The starting design is a 75-residue minibinder that lies along an exposed strand of the flagellar protein FliL from Botrimarina. All structures and binding outcomes here come from a structure prediction model, and none has been measured in an assay.

Target: MLSPAIHRLTLSAALAVIALGLPGCYNGEKLVEQVRKRAIRTRMDEVSLGSFRVTLPPSAETGDMTELDLEVYGEALRYRTSKLKRELKEKSFLIGDRTLRTLRQIQPEDLLDPDLAEIRQRLLEAINGVLDDQSIEAIGFNEVRLMRH

Starting design: MLDRDEVEVYVRRRGGRAYAELYPAGRRPTADDAGPIERFATLAELEAYLRRRGLLAPDEQPFFIIREYREDPDA

Backbone model:
Amino acid sequence: MLSPAIHRLTLSAALAVIALGLPGCYNGEKLVEQVRKRAIRTRMDEVSLGSFRVTLPPSAETGDMTELDLEVYGEALRYRTSKLKRELKEKSFLIGDRTLRTLRQIQPEDLLDPDLAEIRQRLLEAINGVLDDQSIEAIGFNEVRLMRH
Amino acid sequence: MLDRDEVEVYVRRRGGRAYAELYPAGRRPTADDAGPIERFATLAELEAYLRRRGLLAPDEQPFFIIREYREDPDA
């Protein structure tokens, strides 16, 4: 006949396994911390790149001039944004010049796409080209104003 | 009857394609909305619609403002 002590040890071992978990289960706090750290490192921030206005040449079809006003932001990994913001401030004239040069090359076909994908890609390449780390992951527009004259 | 100030335009991706979508002003669209008043595959179609509805005056400098749809403001 097994003693009550052996029965208690069996129950205690089972409860200890459940309460403490196996080493894998009780790695939960470390796992949560690893997931949290990875999430922090992959979080994106928006960084303002400024507002820009360009006037495109008259359309051959209508003769209308199109004025485009863009409120531009970049998406960057959160842990990179402090250096990125300093670099944007230090290189503000160069970035502004590259941005305006890119926008002046806009073709009428580029404005058909509601997403302005070609413009976004060209801006991404132009601006990252003057950044040390190429830290902008994507270009976005908070606002696009389109006016015809 | 709609006025230009009574509508707002958002760029929204659906099924991997981007659309210009027209919404009532004053309320940011959400995933639970009934949907846009109209959806356009190109900005040229959007402009033509606004002119047909009298939301862009022919004798003024027409303009419209396009905002980016954001499902989560912190995303």
């Amino acid at each position: 006949m097994l003693s009550p002590a052996i029965h208690r040890l069996t129950l205690s071992a089972a409860l200890a396994v459940i309460a403490l978990g196996l080493p894998g289960c009780y790695n939960g706090e470390k796992l949560v911390e690893q997931v949290r750290k990875r999430a922090i490192r992959t979080r994106m921030d928006e960084v303002s790149l400024g507002s820009f206005r360009v006037t495109l040449p008259p359309s051959a079809e209508t003769g209308d001039m199109t004025e485009l006003d863009l409120e531009v932001y970049g998406e960057a990994l959160r842990y990179r944004t402090s250096k990125l913001k300093r670099e944007l401030k230090e290189k503000s004239f160069l970035i502004g010049d590259r941005t305006l040069r890119t926008l002046r090359q806009i073709q009428p076909e580029d404005l058909l796409d509601p997403d302005l994908a070609e413009i976004r890609q060209r801006l991404l390449e132009a601006i990252n080209g003057v950044l040390d780390d190429q830290s902008i992951e994507a270009i976005g527009f908070n606002e696009v104003r389109l006016m015809r004259h | 009857m709609l006025d230009r100030d009574e509508v707002e335009v958002y760029v929204r991706r659906r099924g991997g394609r981007a659309y210009a979508e027209l919404y009532p002003a004053g309320r940011r669209p959400t995933a639970d909305d009934a949907g846009p008043i109209e959806r356009f595959a190109t900005l040229a179609e959007l402009e033509a619609y606004l002119r047909r509805r009298g939301l862009l005056a022919p004798d003024e400098q027409p303009f419209f403002i396009i905002r980016e749809y954001r499902e989560d403001p912190d995303a």

Target residues are marked as such, and all others belong to the binder. The binder's fourth strand pairs with the target's strand through backbone hydrogen bonds, F64 to target L146 and I66 to target V144. Just before it, P62 bonds to the backbone of target R148. A second patch, formed by V11, A18, A20, T42 and L43, covers target L112, P114 and D115. Salt bridges join R13 to target D115, E47 to target R148, and R70 to target E46.

Each round modifies the running best, initially this design, and is compared with it.

## Round 1: R13N + F63M

R13N + F63M is predicted to weaken binding, and the pair is dropped. R13 forms a salt bridge with target D115, while F63 packs against target M147. Asparagine removes the charge, and methionine replaces a rigid ring with a flexible chain. The variant has no reliable pose, and either substitution could be responsible.

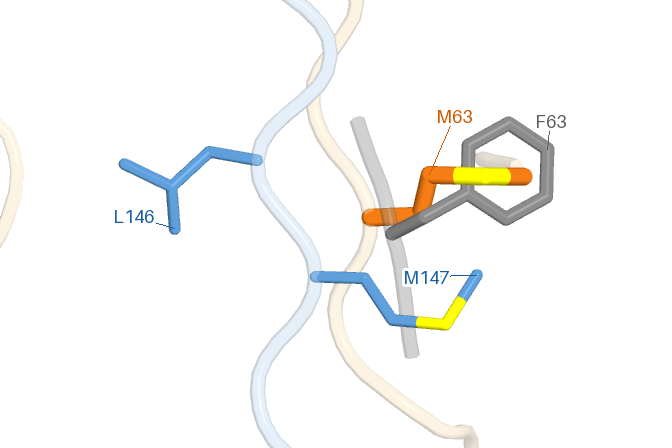
F63M near target L146 and M147, with the old side chain gray, the new one orange and target residues blue. Dashes in these pictures mark polar contacts in a single prediction; the discussion ignores those that don't recur across predictions.

## Round 2: E47G

With E47G, predicted affinity decreases, so glutamate stays. E47, in the binder's helix, rests against target R148 and pairs with its charge. Glycine can do neither and also tends to destabilize helices, which may be why the model cannot place this variant with confidence.

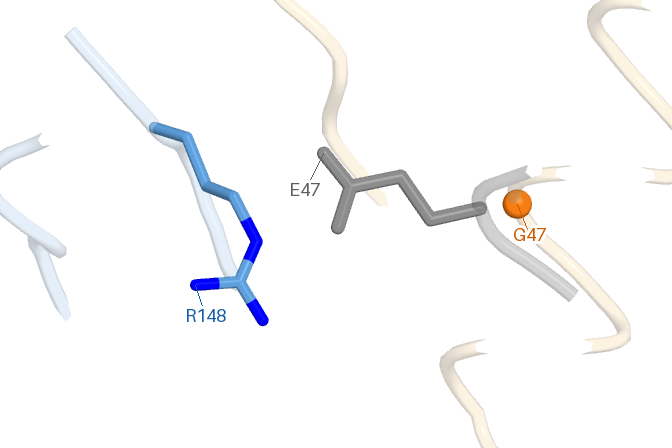
E47G beside target R148.

## Round 3: L43Q

L43Q is expected to hurt badly and is discarded. L43 makes a backbone hydrogen bond with target L112 and packs against target P114. Glutamine could in principle keep the bond, yet no dependable pose emerges. A polar amide probably suits this nonpolar patch poorly.

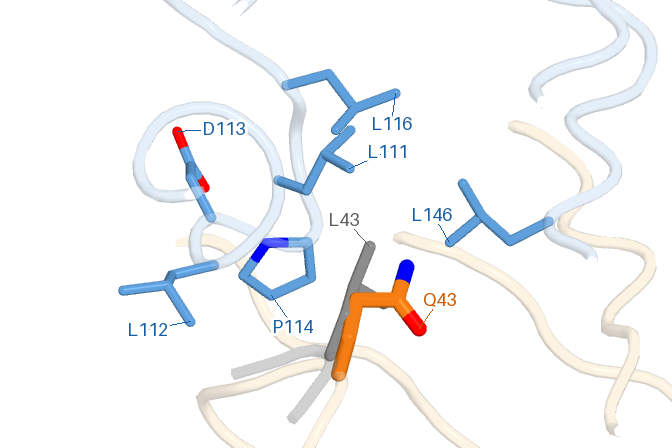
L43Q at the target segment that includes L111, L112 and P114.

## Round 4: F64L

Predicted affinity increases with F64L, which becomes the running best. Like phenylalanine, leucine touches target L146 and bonds to its backbone. The differences lie nearby: F63 gains packing and a backbone bond with target L146, and P62 now touches target M147. In exchange, P62 loses its backbone bond to target R148, while E47 and Q61 lose packing on target R148 and H149, respectively. A smaller hydrophobic side chain may let the strands settle together more comfortably.

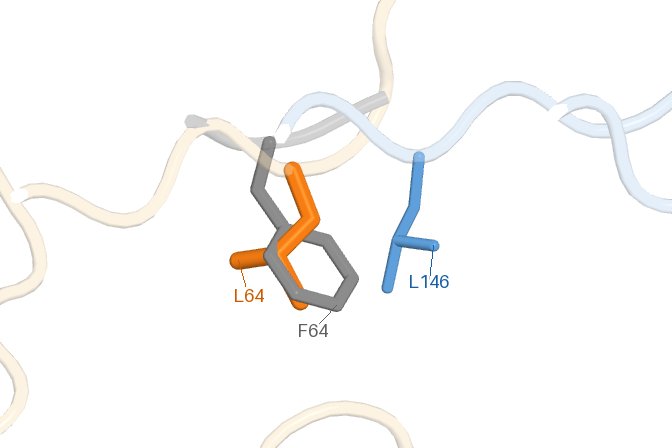
F64L next to target L146.

## Round 5: E68P

E68P leaves predicted affinity about the same and is not kept. Glutamate touches and hydrogen-bonds to target Y73, whereas proline lies against target F141 and N142. The new packing may offset the lost bond.

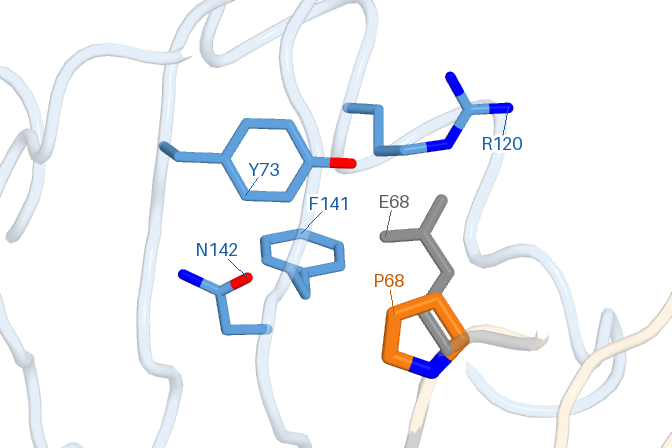
E68P among target Y73, R120, F141 and N142.

## Round 6: P36L

The model finds binding about as likely with P36L, so the running best stands. Neither residue at this loop position makes steady contact with the target. Elsewhere, E68 stops packing against target Y73, at no evident cost.

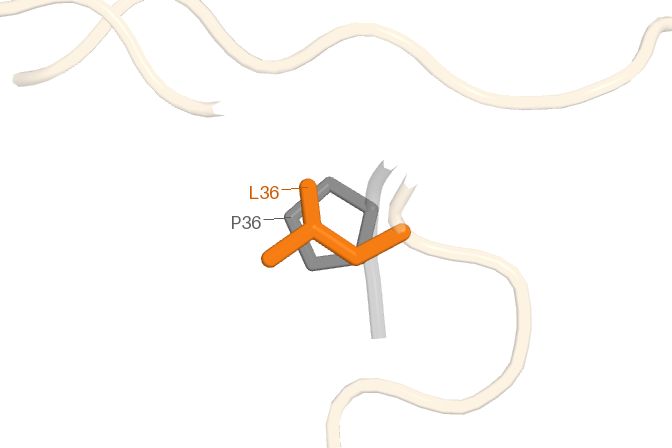
P36L, with no target residue close enough to show.

## Round 7: Q61N

Q61N sharply decreases predicted affinity and is rejected. In the running best, Q61 lies against target M147; with asparagine, the binder's placement becomes uncertain. The amide remains, but the side chain is one carbon shorter. Lost reach or altered backbone preferences in this loop could explain the drop.

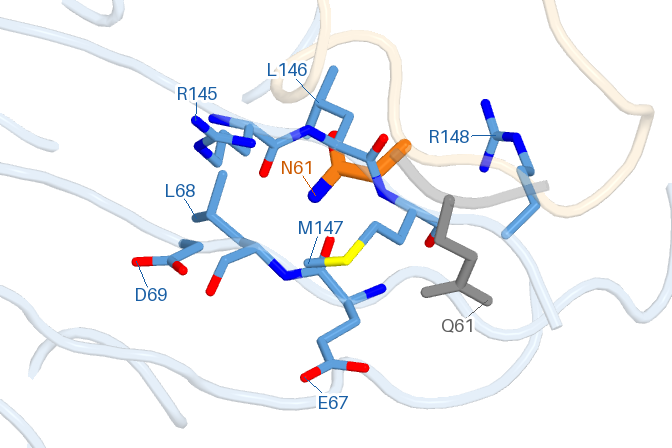
Q61N, laid onto the earlier pose, near target residues including L146, M147 and R148.

## Round 8: L64Q

By the model, L64Q is less likely to bind, and leucine is retained. Glutamine preserves the backbone bond to target L146 but no longer packs against it. F63 also loses its backbone bond to that residue, and E68 its packing on target Y73. Even where the backbone does the hydrogen bonding, a nonpolar side chain appears to support the strand pairing.

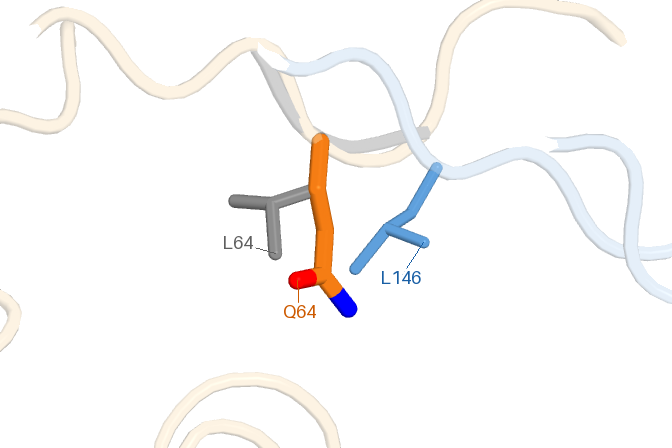
L64Q facing target L146.

## Round 9: I66L

I66L is predicted to weaken binding greatly and is set aside. Isoleucine bonds to the backbone of target V144. With leucine the binder shifts, bringing position 66 against target L100, R101 and R104, and F63 loses its backbone bond to target L146. The two side chains are isomers, but isoleucine branches at the beta carbon, a shape that favors strands and may help hold this pairing.

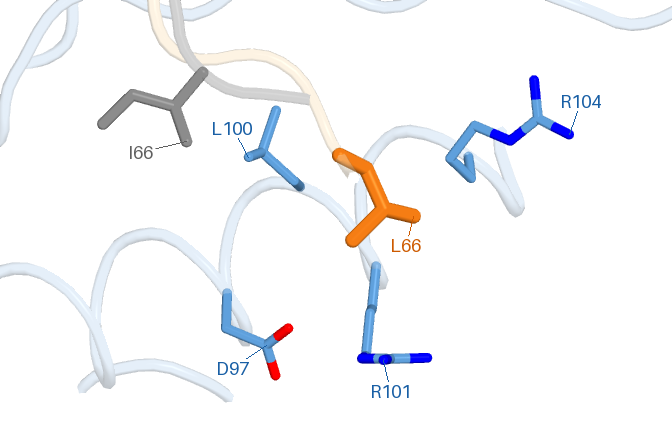
I66L, with the old binder laid onto the new pose, near target D97, L100, R101 and R104.

## Round 10: I66V

I66V makes little difference to predicted affinity, so isoleucine stays. Valine keeps the backbone bond to target V144. Because it is smaller but also beta-branched, this result suggests that branching matters more here than bulk.

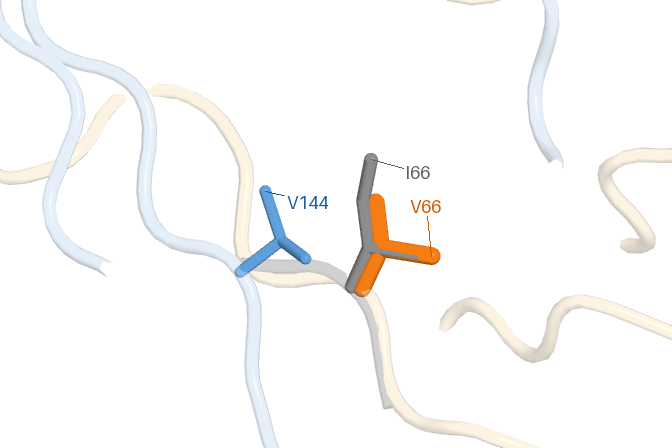
I66V opposite target V144.

## Round 11: A41S + Q61F

A41S + Q61F is expected neither to help nor to hurt, and is not adopted. Position 41 only grazes target L112 and P114 as either residue. F61 packs against target M147, as glutamine does. E47 regains packing on target R148, while P62 loses contact with target M147 and F63 its backbone bond to target L146. In this pair, at least, position 61 needs no amide, consistent with reach being the problem for asparagine.

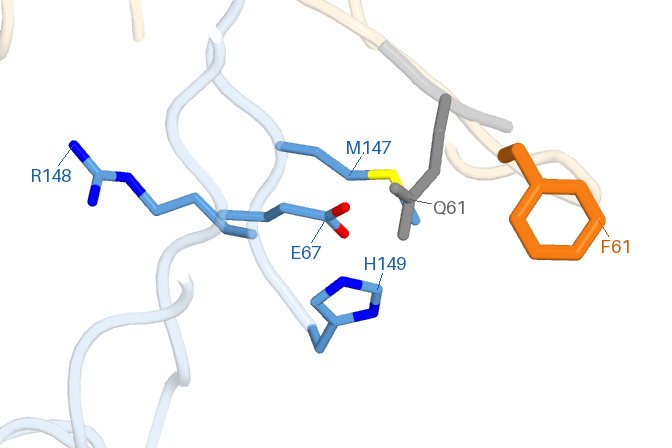
Q61F near target E67, M147, R148 and H149.

## Round 12: P62L + E68P

P62L + E68P is predicted to strengthen binding, and both substitutions enter the running best. P62 lies against target R145 and M147, whereas L62 packs on target R148 and bonds to its backbone. P68 exchanges glutamate's contacts with target Y73 for packing on target N142. Q61 regains target H149 and V11 reaches target D115, although F63 loses its contacts with target L146.

E68P alone was neutral in round 5, which points to P62L or to the combination. Removing proline's ring may free the loop to follow the end of the target's strand.

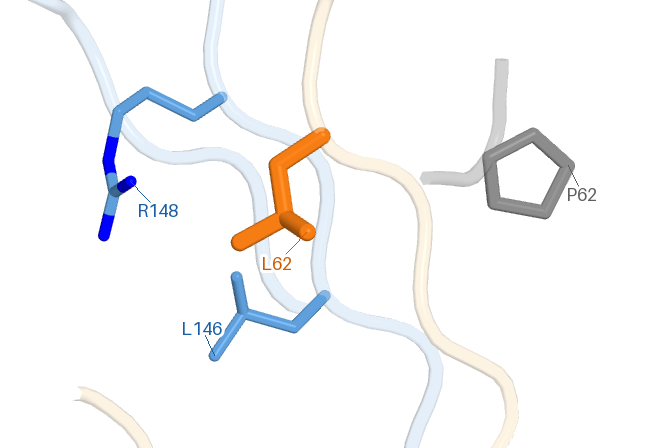
P62L, with the old binder laid onto the new pose, beside target L146 and R148.

## Round 13: P24E

Predicted affinity falls with P24E, so proline remains. Neither residue steadily touches the target, and the only contact change is added packing of L62 on target L146. The contacts do not explain the decline; proline may help shape the binder's own fold.

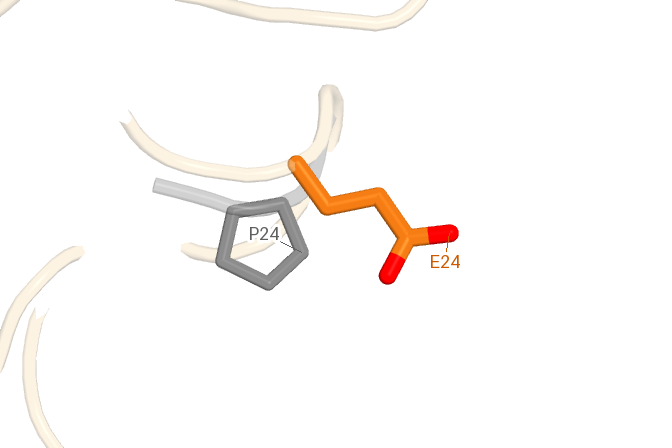
P24E, with no target residue within drawing range.

## Round 14: Y19M

Y19M makes binding far less likely, by the model, and is not carried forward. Both side chains only brush target P114, so direct contacts offer no explanation. Y19 sits between A18 and A20, which touch target D115 and P114, and its ring may brace that strand from the other side.

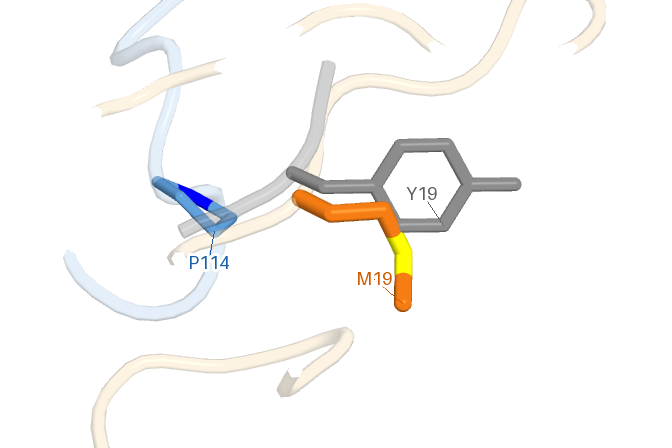
Y19M near target P114.

## Round 15: L64S

L64S brings a large decrease in predicted affinity and is dropped. L64 bonds to the backbone of target L146, but the serine variant has no trustworthy pose. Small and polar, serine probably removes hydrophobic support for the paired strands.

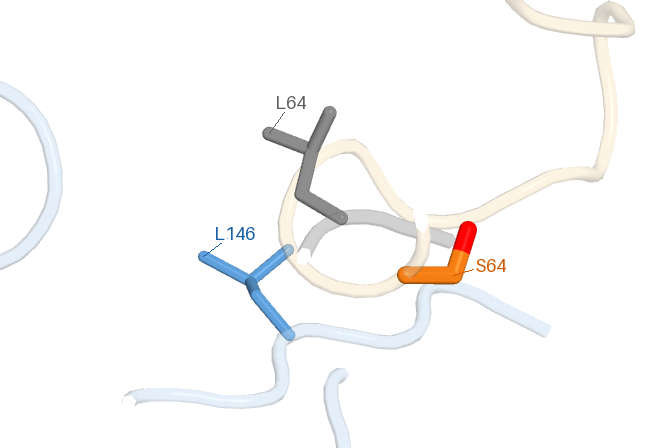
L64S, laid onto the earlier pose, beside target L146.

## Round 16: L64K

L64K is expected to hurt severely, and the running best is unchanged. Leucine's backbone bond to target L146 again gives way to an uncertain pose. Lysine has a long carbon chain but ends in a charge, which likely fits poorly beside a target leucine. Together with glutamine and serine, it argues for keeping this position nonpolar.

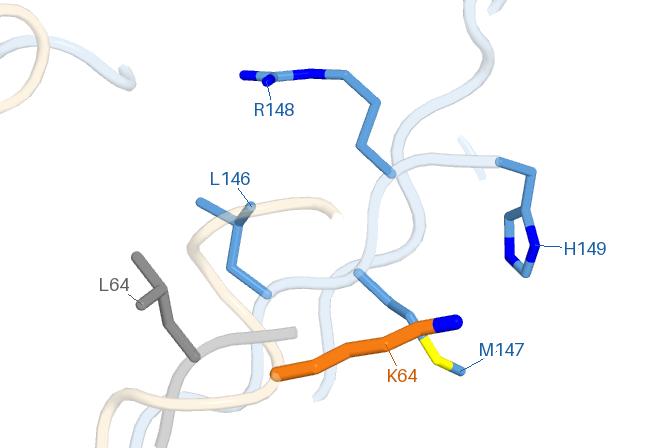
L64K, laid onto the earlier pose, near target L146, M147, R148 and H149.

## Round 17: Y19L + R70M

Y19L + R70M is predicted to weaken binding substantially, and neither is kept. Y19 has only marginal contact with target P114, while R70 forms a salt bridge with target E46 and a hydrogen bond with target N142. Methionine cannot reproduce those interactions, and the model settles on no convincing pose. Since replacing Y19 alone was costly in round 14, the loss cannot be assigned to R70M.

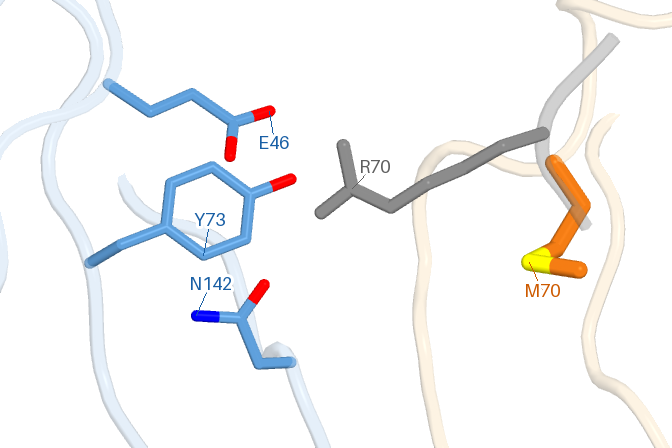
R70M, laid onto the earlier pose, near target E46, Y73 and N142.

## Round 18: D3R

D3R increases predicted affinity and joins the running best. Neither aspartate nor arginine makes steady contact with the target from this loop, so the contacts leave the gain unexplained. Reversing the charge might affect the binder's fold or its longer-range electrostatics.

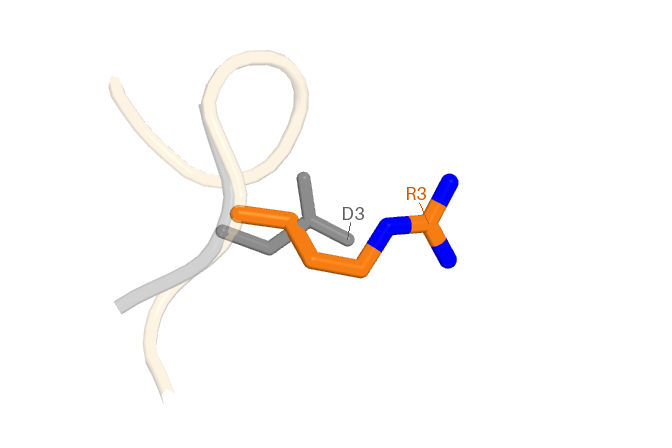
D3R, with no target residue near enough to appear.

## The final design and the target's preferences

The best design overall carries D3R + P62L + F64L + E68P. It is predicted to bind far better than the start, and the model is confident in its interface.

Final design: MLRRDEVEVYVRRRGGRAYAELYPAGRRPTADDAGPIERFATLAELEAYLRRRGLLAPDEQLFLIIRPYREDPDA

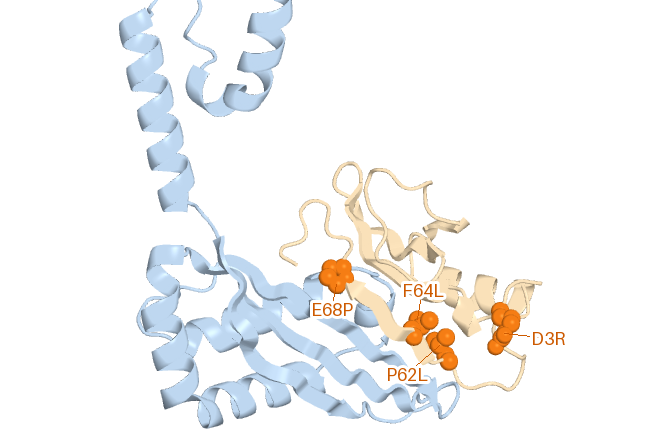
The final complex, with the target pale blue, the binder pale orange and side chains that differ from the start as orange spheres.

The predictions favor a binder that pairs with the target's strand, with positions 62, 64 and 66 bonding to the backbone of target R148, L146 and V144. Position 64 should be hydrophobic, preferably leucine, and position 66 beta-branched, either isoleucine or valine. Leucine is favored at 62, though it was tried only with proline at 68. Position 61 appears to need more reach than asparagine offers.

At the second patch, the model favors nonpolar L43 against target P114, with V11, A18 and A20 alongside. Complementary charges surround these contacts: E47 with target R148, R13 with target D115, R67 with target E143, and R70 with target E46. Of these positions, only 47 was changed on its own.

The predictions argue against polar or charged residues at 64, glutamine at 43, glycine at 47 and leucine at 66. They also favor R3 and caution against replacing Y19 or P24, although all three have little or no contact with the target.